The target was the zinc finger DksA/TraR C4-type domain-containing protein from Oceanospirillales.

Target sequence: MKPLTSKQEKQLKTILQSLKAGLQKTLQQTSESAQPVHLDQQAFGRVSRGGALQQQSMAKASEAHIKKRLQMTIKALKRFEADEYGFCPGCDQSIGFPRLEARPETPLCIQCQSKAEQRR

Starting nanobody, numbered sequentially along the chain: QVQLVESGGGLVQAGGSLRLSCAASGFIVSKYYMAWYRQAPGKEREWVAAIRKDGGSTKYADSVKGRFTISRDNAKNTVYLQMNSLKPEDTAVYYCYVKAGGNYWGQGTQVTVSA

Predicted structure:
């Protein structure tokens, strides 16, 4: 797989910076929704309280996913600063533009990602 | 100016050996990611081996593992590719590559492995 061109690197860096900002904003909003529900608000029906607890559980799961993606995005931007972006840390091959265009925060090439998933 | 000059290519019989050299100027080889790529006629350029900056750990394509060795000589500012147990499918133009803010390539050196 050929290395990224300078144009492709600039495009992906801009996308990552926008992704970071969006994930940070979403994480703040999701973190507010994940806060504990005040269970003594019995002026509302039990369906309302049960719905709030389910919403809190779904928000906590969503928050964890957003946090992970944000960490991957930050690490990808640090790799730009080190002049290492676009190369797989597992095998040192170029990840390639098609994969990075689809998911610019991905840390591994397809082969190394598959190996990591098999070892789980 | 970043420059890479490959040498050491040639014609060799299957099972033989060649050593490619990549003389670098305009940068210090130990401070940058460097790699060898190759391109056979009608095919896309493919990655062969790399040497990381600083500590110099190395990685290889599966097709060359155990046969090829990338190394560097910091005093000569040169990166090498030792190629052993050569096969006809190793026939290609071999290119030296450095990532130094941008992508830089040598002119390439031809390696031809006859049956």
């Amino acid at each position: 797989m050929k290395p990224l061109t300078s144009k492709q690197e600039k495009q992906l860096k801009t996308i990552l910076q926008s992704l970071k900002a969006g994930l940070q904003k979403t994480l703040q909003q999701t973190s507010e929704s994940a806060q504990p529900v005040h269970l003594d608000q019995q002026a509302f029906g039990r369906v309302s309280r049960g719905g709030a607890l389910q919403q809190q559980s779904m928000a906590k799961a969503s928050e964890a996913h957003i946090k992970k993606r944000l960490q991957m995005t930050i690490k990808a931007l640090k790799r730009f600063e080190a002049d290492e972006y676009g190369f797989c840390p597992g095998c040192d091959q170029s990840i390639g533009f098609p994969r990075l265009e689809a998911r610019p925060e991905t840390p591994l090439c397809i082969q190394c990602q598959s190996k990591a998933e098999q070892r789980r | 100016q970043v420059q890479l000059v490959e040498s050491g290519g040639g014609l060799v019989q299957a099972g033989g050996s060649l050593r490619l050299s990549c003389a670098a100027s305009g940068f210090i080889v130990s401070k940058y990611y460097m790699a060898w790529y190759r391109q056979a006629p009608g095919k896309e350029r493919e990655w062969v081996a790399a040497i990381r900056k600083d500590g110099g750990s190395t990685k290889y394509a599966d097709s060359v593992k155990g046969r090829f060795t990338i190394s560097r000589d910091n005093a000569k500012n040169t990166v090498y590719l030792q190629m052993n147990s050569l096969k006809p499918e190793d026939t290609a133009v071999y290119y030296c590559y450095v990532k130094a803010g941008g992508n830089y390539w040598g002119q390439g050196t031809q390696v031809t492995v006859s049956a």

All structures and binding effects described here were inferred by computation, not observed.

The first variant carried N103->R in the binder's CDR3, where asparagine hydrogen-bonded to the backbone of target L4. Set against the starting design, its predicted binding was far inferior. No reliable bound arrangement emerged, possibly because arginine was too long to replace a short-range bond to the main chain.

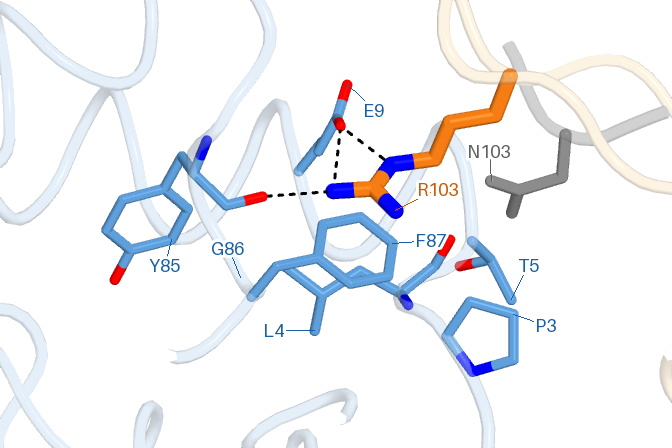
N103->R near target P3, L4, T5 and E9, with the old side chain gray, the new one orange and target residues blue. Dashes in these pictures mark polar contacts in a single prediction; the description keeps to bonds found in a majority of the models.

In K59->E + Y97->R + N103->T, the binder's K59 in CDR2 had rested against target C91 and D92, Y97 in CDR3 against target P3 and F87, and N103 had bonded to target L4. Versus the incumbent, still the starting design, the variant was predicted to bind far more weakly. It could not be placed with confidence. An acid beside target D92 and a charge against two nonpolar rings were both plausible liabilities.

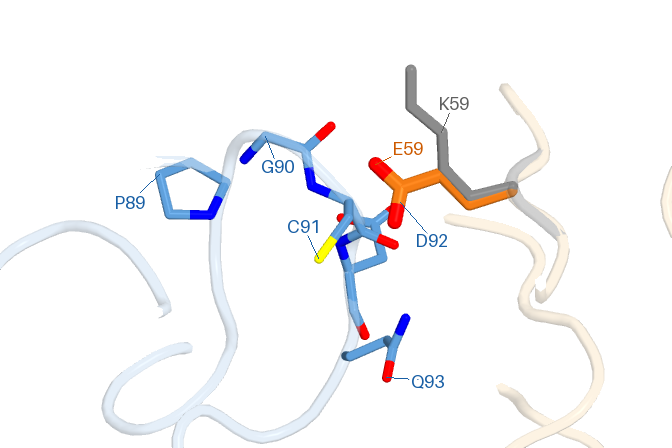
K59->E, laid onto the earlier design's pose, near target C91, D92 and Q93.

A100->Y enlarged a CDR3 residue that only grazed target D83. The swap merited attention because it greatly impaired predicted binding. The model found no dependable pose, and alanine's slight contact offered little explanation.

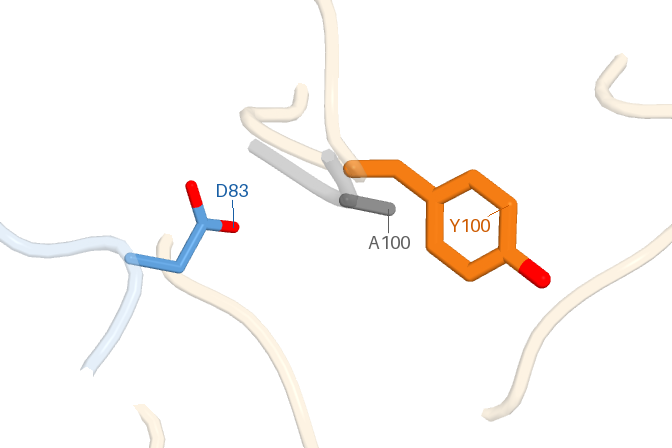
A100->Y beside target D83.

N103->V exchanged the amide that bonded to target L4 for a small hydrocarbon. The result was that modelled binding became far worse. The binding mode was uncertain. Valine's side chain cannot hydrogen-bond, which suggested that compactness alone was insufficient here.

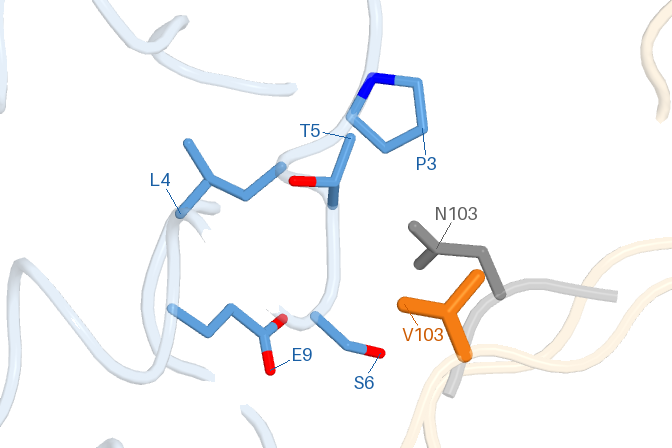
N103->V near target P3, L4, T5 and E9.

Y33->V + Y97->F + G101->F + N103->V altered CDR1 and CDR3. The binder's Y33 had lain against target F87 and D92 and bonded to the latter's backbone, while Y97 met target P3 and F87, G101's backbone bonded to target D83, and N103 held target L4. Compared with the incumbent, predicted binding was far inferior. No pose was trustworthy. Valine at 103 had been damaging alone, so little could be inferred about its companions.

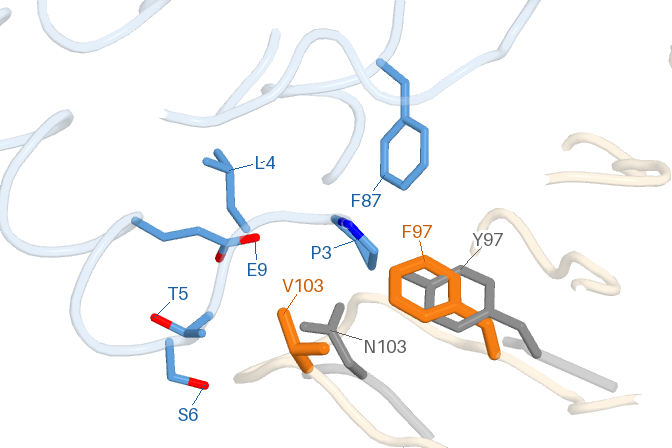
N103->V and Y97->F near target P3, L4 and F87.

Y33->W + R52->N + N103->W replaced the binder's contacts at 33 with target F87 and D92 and at 103 with target L4, along with a CDR2 arginine that salt-bridged target D92 and bonded to the backbone of target P89. Between variant and incumbent, the variant was expected to bind far more weakly. Its placement was unresolved. The lost charge or either bulky indole could have been responsible.

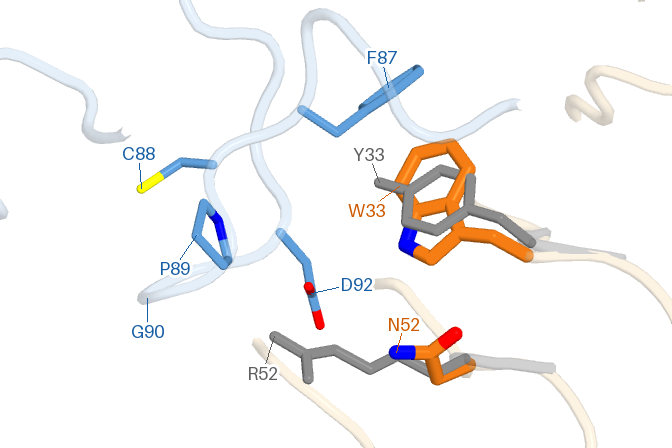
R52->N and Y33->W, laid onto the earlier design's pose, near target F87, P89 and D92.

K99->I + G101->K + N103->F rewrote CDR3, where K99 had salt-bridged target E9 and D83 and leaned on target F87, and G101 and N103 had bonded to target D83 and L4. The combination was notable for sharply reducing predicted binding. No convincing complex formed in the model. Isoleucine could not pair with the two acids, nor phenylalanine supply a side-chain hydrogen bond, though neither effect was isolated.

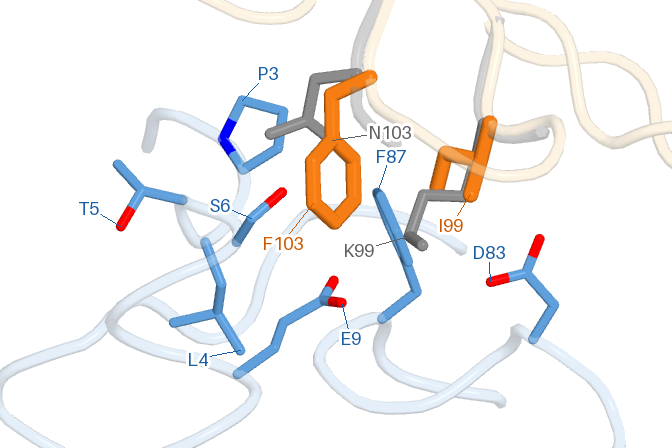
K99->I and N103->F, laid onto the earlier design's pose, near target L4, E9, D83 and F87.

S57->D + T58->P + A100->Y joined two CDR2 positions lacking stable target contacts to the alanine that grazed target D83. This time the modelled binding was better, and the variant became the incumbent. D57 brushed target D92, P58 made no lasting contact, and Y100 still only skimmed target D83. These contacts did not explain the gain. Since A100->Y had been harmful alone, its effect evidently depended on context, perhaps on proline stiffening CDR2.

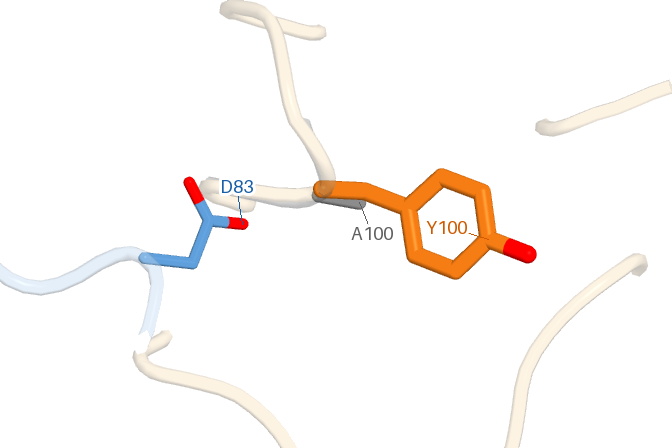
A100->Y next to target D83.

R52->T shortened the binder arginine that lay against target P89 and D92, bonding to the first and salt-bridging the second. Measured against the new incumbent in the model, binding was inferior. Threonine scarcely reached target D92, and the binder's K59 took up a salt bridge with that acid. The substitute pairing apparently could not make up for arginine's combination of charge, reach and backbone bonding.

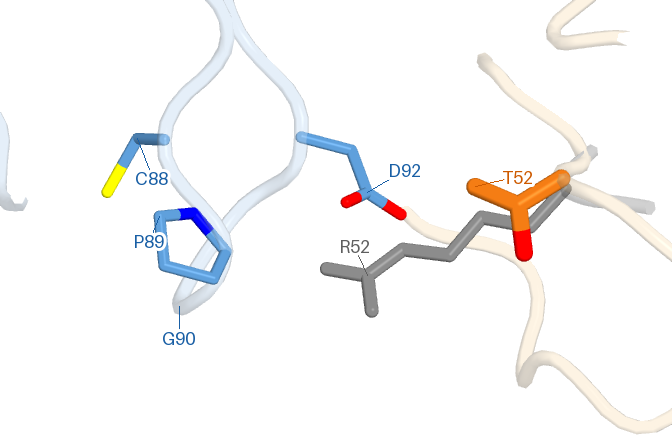
R52->T near target C88, P89, G90 and D92.

I28->T + S30->G + Y32->H + N103->T changed three CDR1 residues without steady target contacts and the asparagine bonded to target L4. Of the two designs, the variant was predicted to bind more weakly than the incumbent. T103 kept the backbone bond and the CDR1 residues stayed off the target, but the binder's R52 no longer rested on target P89. Threonine may have been an imperfect stand-in, although the four swaps were not separated.

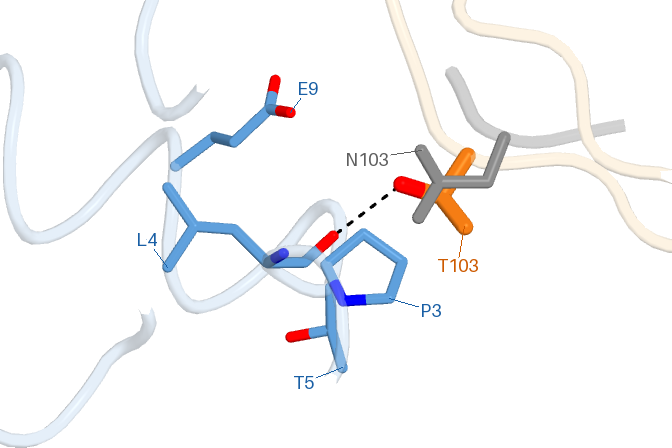
N103->T near target P3, L4, T5 and E9.

Y33->F + K59->Q + Y97->A altered the binder residues lying against target F87 and D92, C91 and D92, and P3 and F87, respectively. The set was instructive because it severely weakened predicted binding. The pose became unreliable. Losing a hydroxyl, a positive charge and an aromatic ring together probably stripped too much from the interface.

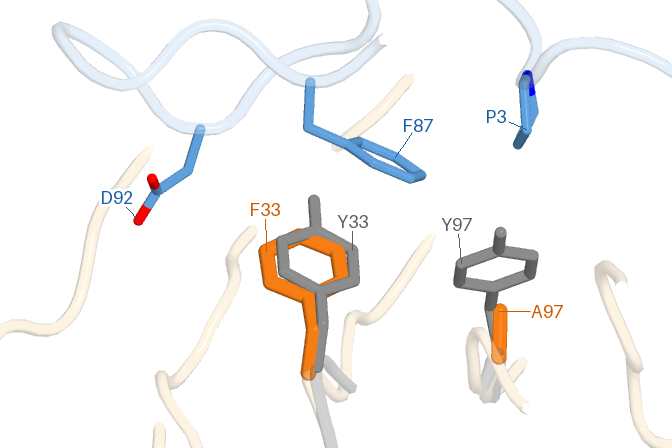
Y33->F and Y97->A, laid onto the earlier design's pose, near target P3, F87 and D92.

Y32->H alone changed a CDR1 residue with no persistent target contact. The upshot was better predicted binding, and this variant became the incumbent. Histidine made no steady contact either, so any benefit was presumably indirect, perhaps through the positioning of neighbouring Y33. The earlier setback involving H32 thus seemed to come from its accompanying swaps.

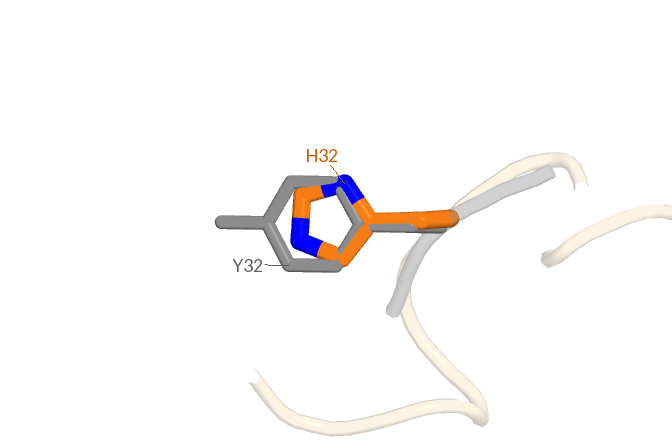
Y32->H, with no target residue close enough to be drawn.

Y97->W + K99->M + Y100->F + G102->S reworked CDR3. Y97 had covered target P3 and F87, K99 had paired with target E9 and D83, and Y100 and G102 had lightly touched target D83 and S6. Beside the incumbent, the variant's computed binding was far inferior. It had no credible pose. Methionine offered lysine's length without its charge, making the lost salt bridges one likely cause.

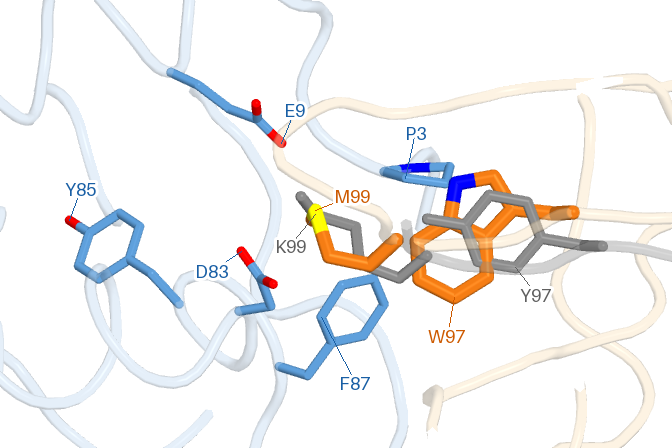
K99->M and Y97->W near target P3, E9, D83 and F87.

Y33->W + Y97->L + N103->V replaced both binder tyrosines that met target F87, and the asparagine bonded to target L4. Relative to the incumbent, the variant was predicted to bind far more weakly. Its position on the target remained undetermined. Valine at 103 may again have sufficed, leaving the effects of the tyrosine swaps unknown.

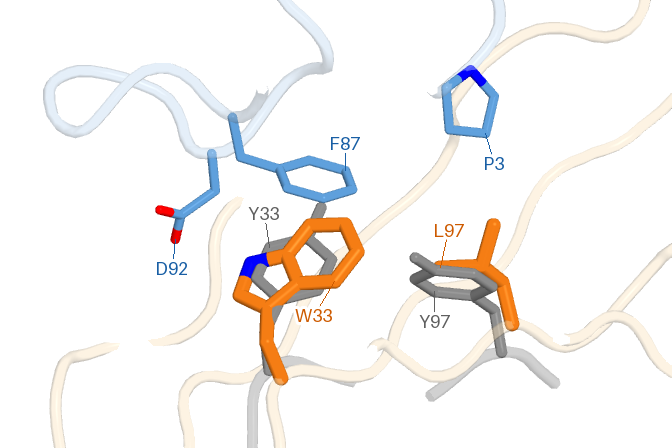
Y33->W and Y97->L near target P3, F87 and D92.

I28->T + S30->G + G56->D + K99->R combined three CDR1 and CDR2 positions without stable target contacts with the lysine bridging target E9 and D83. The variant deserved notice because it improved predicted binding, and it became the incumbent. R99 kept both salt bridges and the contact with target F87, while the other three stayed uninvolved. Arginine's broad guanidinium may have spanned the two acids more comfortably, but no single swap could be credited.

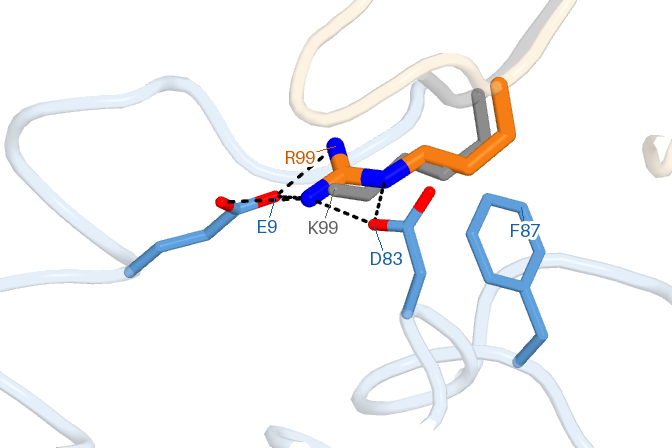
K99->R among target E9, D83 and F87.

In K53->H + D57->E + Y97->M + R99->L, the binder's K53 in CDR2 had salt-bridged target E84 and bonded to the backbone of target A82. D57 had brushed target D92, Y97 had met target P3 and F87, and R99 had bridged target E9 and D83. In the event, modelled binding was far worse. No well-defined complex emerged, plausibly because three target acids lost their positively charged partners at once.

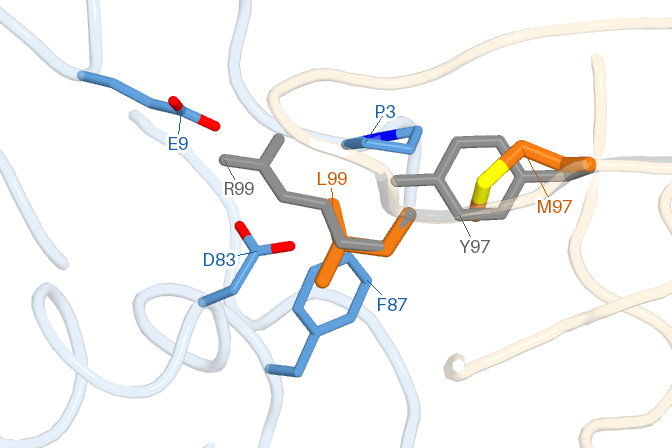
R99->L and Y97->M, laid onto the earlier design's pose, near target P3, E9, D83 and F87.

G30->N + H32->Y + R99->K changed two CDR1 residues that lay off the target and the arginine paired with target E9 and D83. Set against the incumbent, predicted binding was inferior. K99 retained both salt bridges, N30 and Y32 made no steady contacts, and the binder's R52 even gained a bond to the backbone of target C88. The contacts did not account for the decline, though it agreed with the earlier preference for histidine at 32.

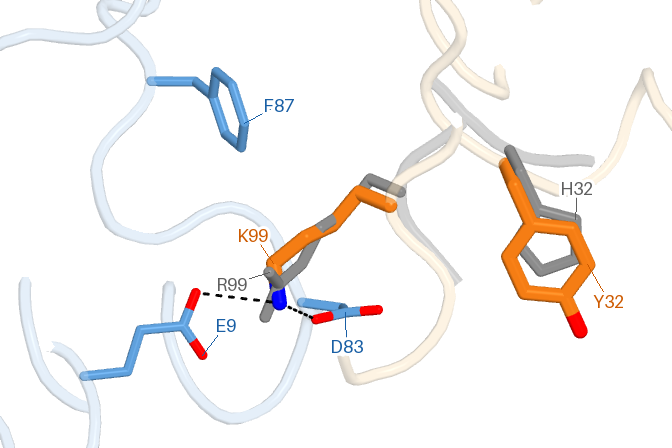
R99->K and H32->Y, with target E9, D83 and F87.

K59->L + R99->Y + N103->R replaced binder residues that had engaged target C91 and D92, E9 and D83, and L4, respectively. Versus the incumbent, the variant was expected to bind far more weakly. It could not be positioned reliably. Arginine at 103 had already been harmful alone, and removing the charge at 99 probably compounded the problem.

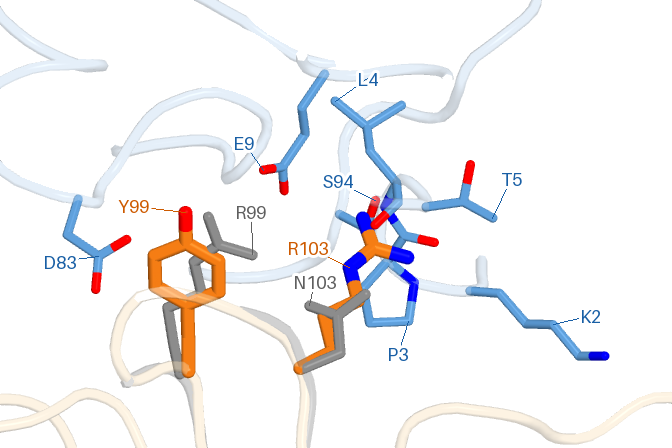
N103->R and R99->Y, laid onto the earlier design's pose, near target P3, L4, E9 and D83.

G30->N + R99->K + N103->S altered a non-contacting CDR1 glycine, the arginine bridging target E9 and D83, and the asparagine bonded to target L4. The variant was of interest because it greatly impaired predicted binding. S103 kept the backbone bond and K99 both salt bridges, although K99 no longer nestled against target D83, and N30 stayed off the target. Such small changes hardly explained so large a fall, but they hinted that keeping the bond at 103 did not guarantee asparagine's fit.

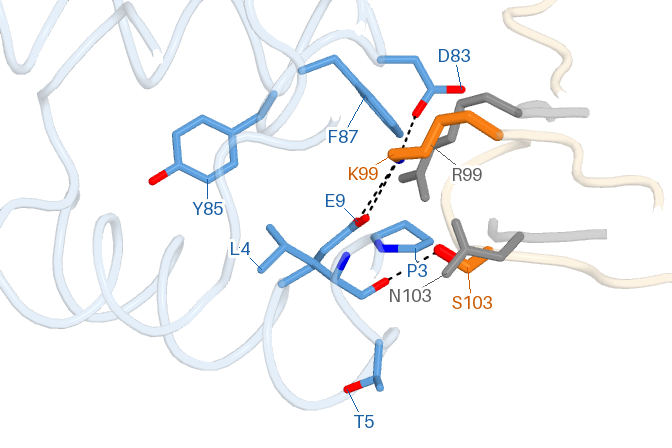
R99->K and N103->S near target L4, E9, D83 and F87.

The best design overall carried I28->T + S30->G + Y32->H + G56->D + S57->D + T58->P + K99->R + A100->Y. It was predicted to bind far better than the start, with a confidently modelled interface.

Final sequence: QVQLVESGGGLVQAGGSLRLSCAASGFTVGKHYMAWYRQAPGKEREWVAAIRKDGDDPKYADSVKGRFTISRDNAKNTVYLQMNSLKPEDTAVYYCYVRYGGNYWGQGTQVTVSA

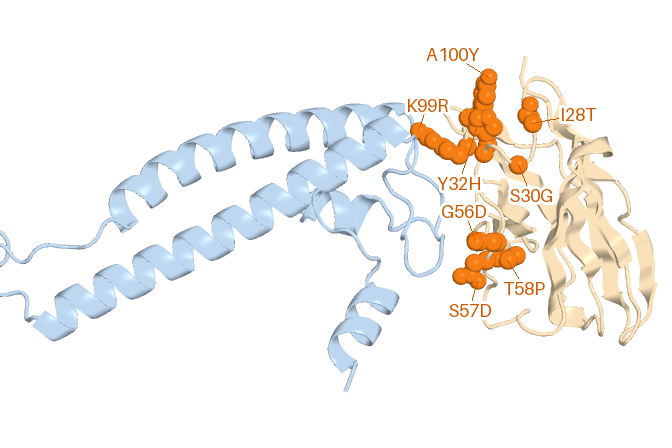
The final complex, with the target pale blue, the binder pale orange and side chains that differ from the start as orange spheres.

The predictions favored a binder that met the target's acids with long, positive side chains: arginine at 99 for target E9 and D83, with lysine a workable alternative, R52 for target D92, and K53 for target E84. They also favored retaining the aromatic surface, with Y33 and Y97 on target F87, and Y97 and framework Y37 and W105 around target P3. The binder's W47 and K59 flanked target D92, and G101 bonded through its backbone to target D83. Several of these residues were changed only in groups, and the framework ones never, so their individual importance remained inferred.

At binder position 103, the predictions favored asparagine for the backbone of target L4, since every variant replacing it fared worse, even when a small hydroxyl residue kept the bond. They argued against bulky or nonpolar side chains there, uncharged ones at 52 or 99, and tyrosine at 100 without its accompanying CDR2 swaps. The predicted gains came from preserving the central contacts while adjusting their surroundings, as with histidine at 32.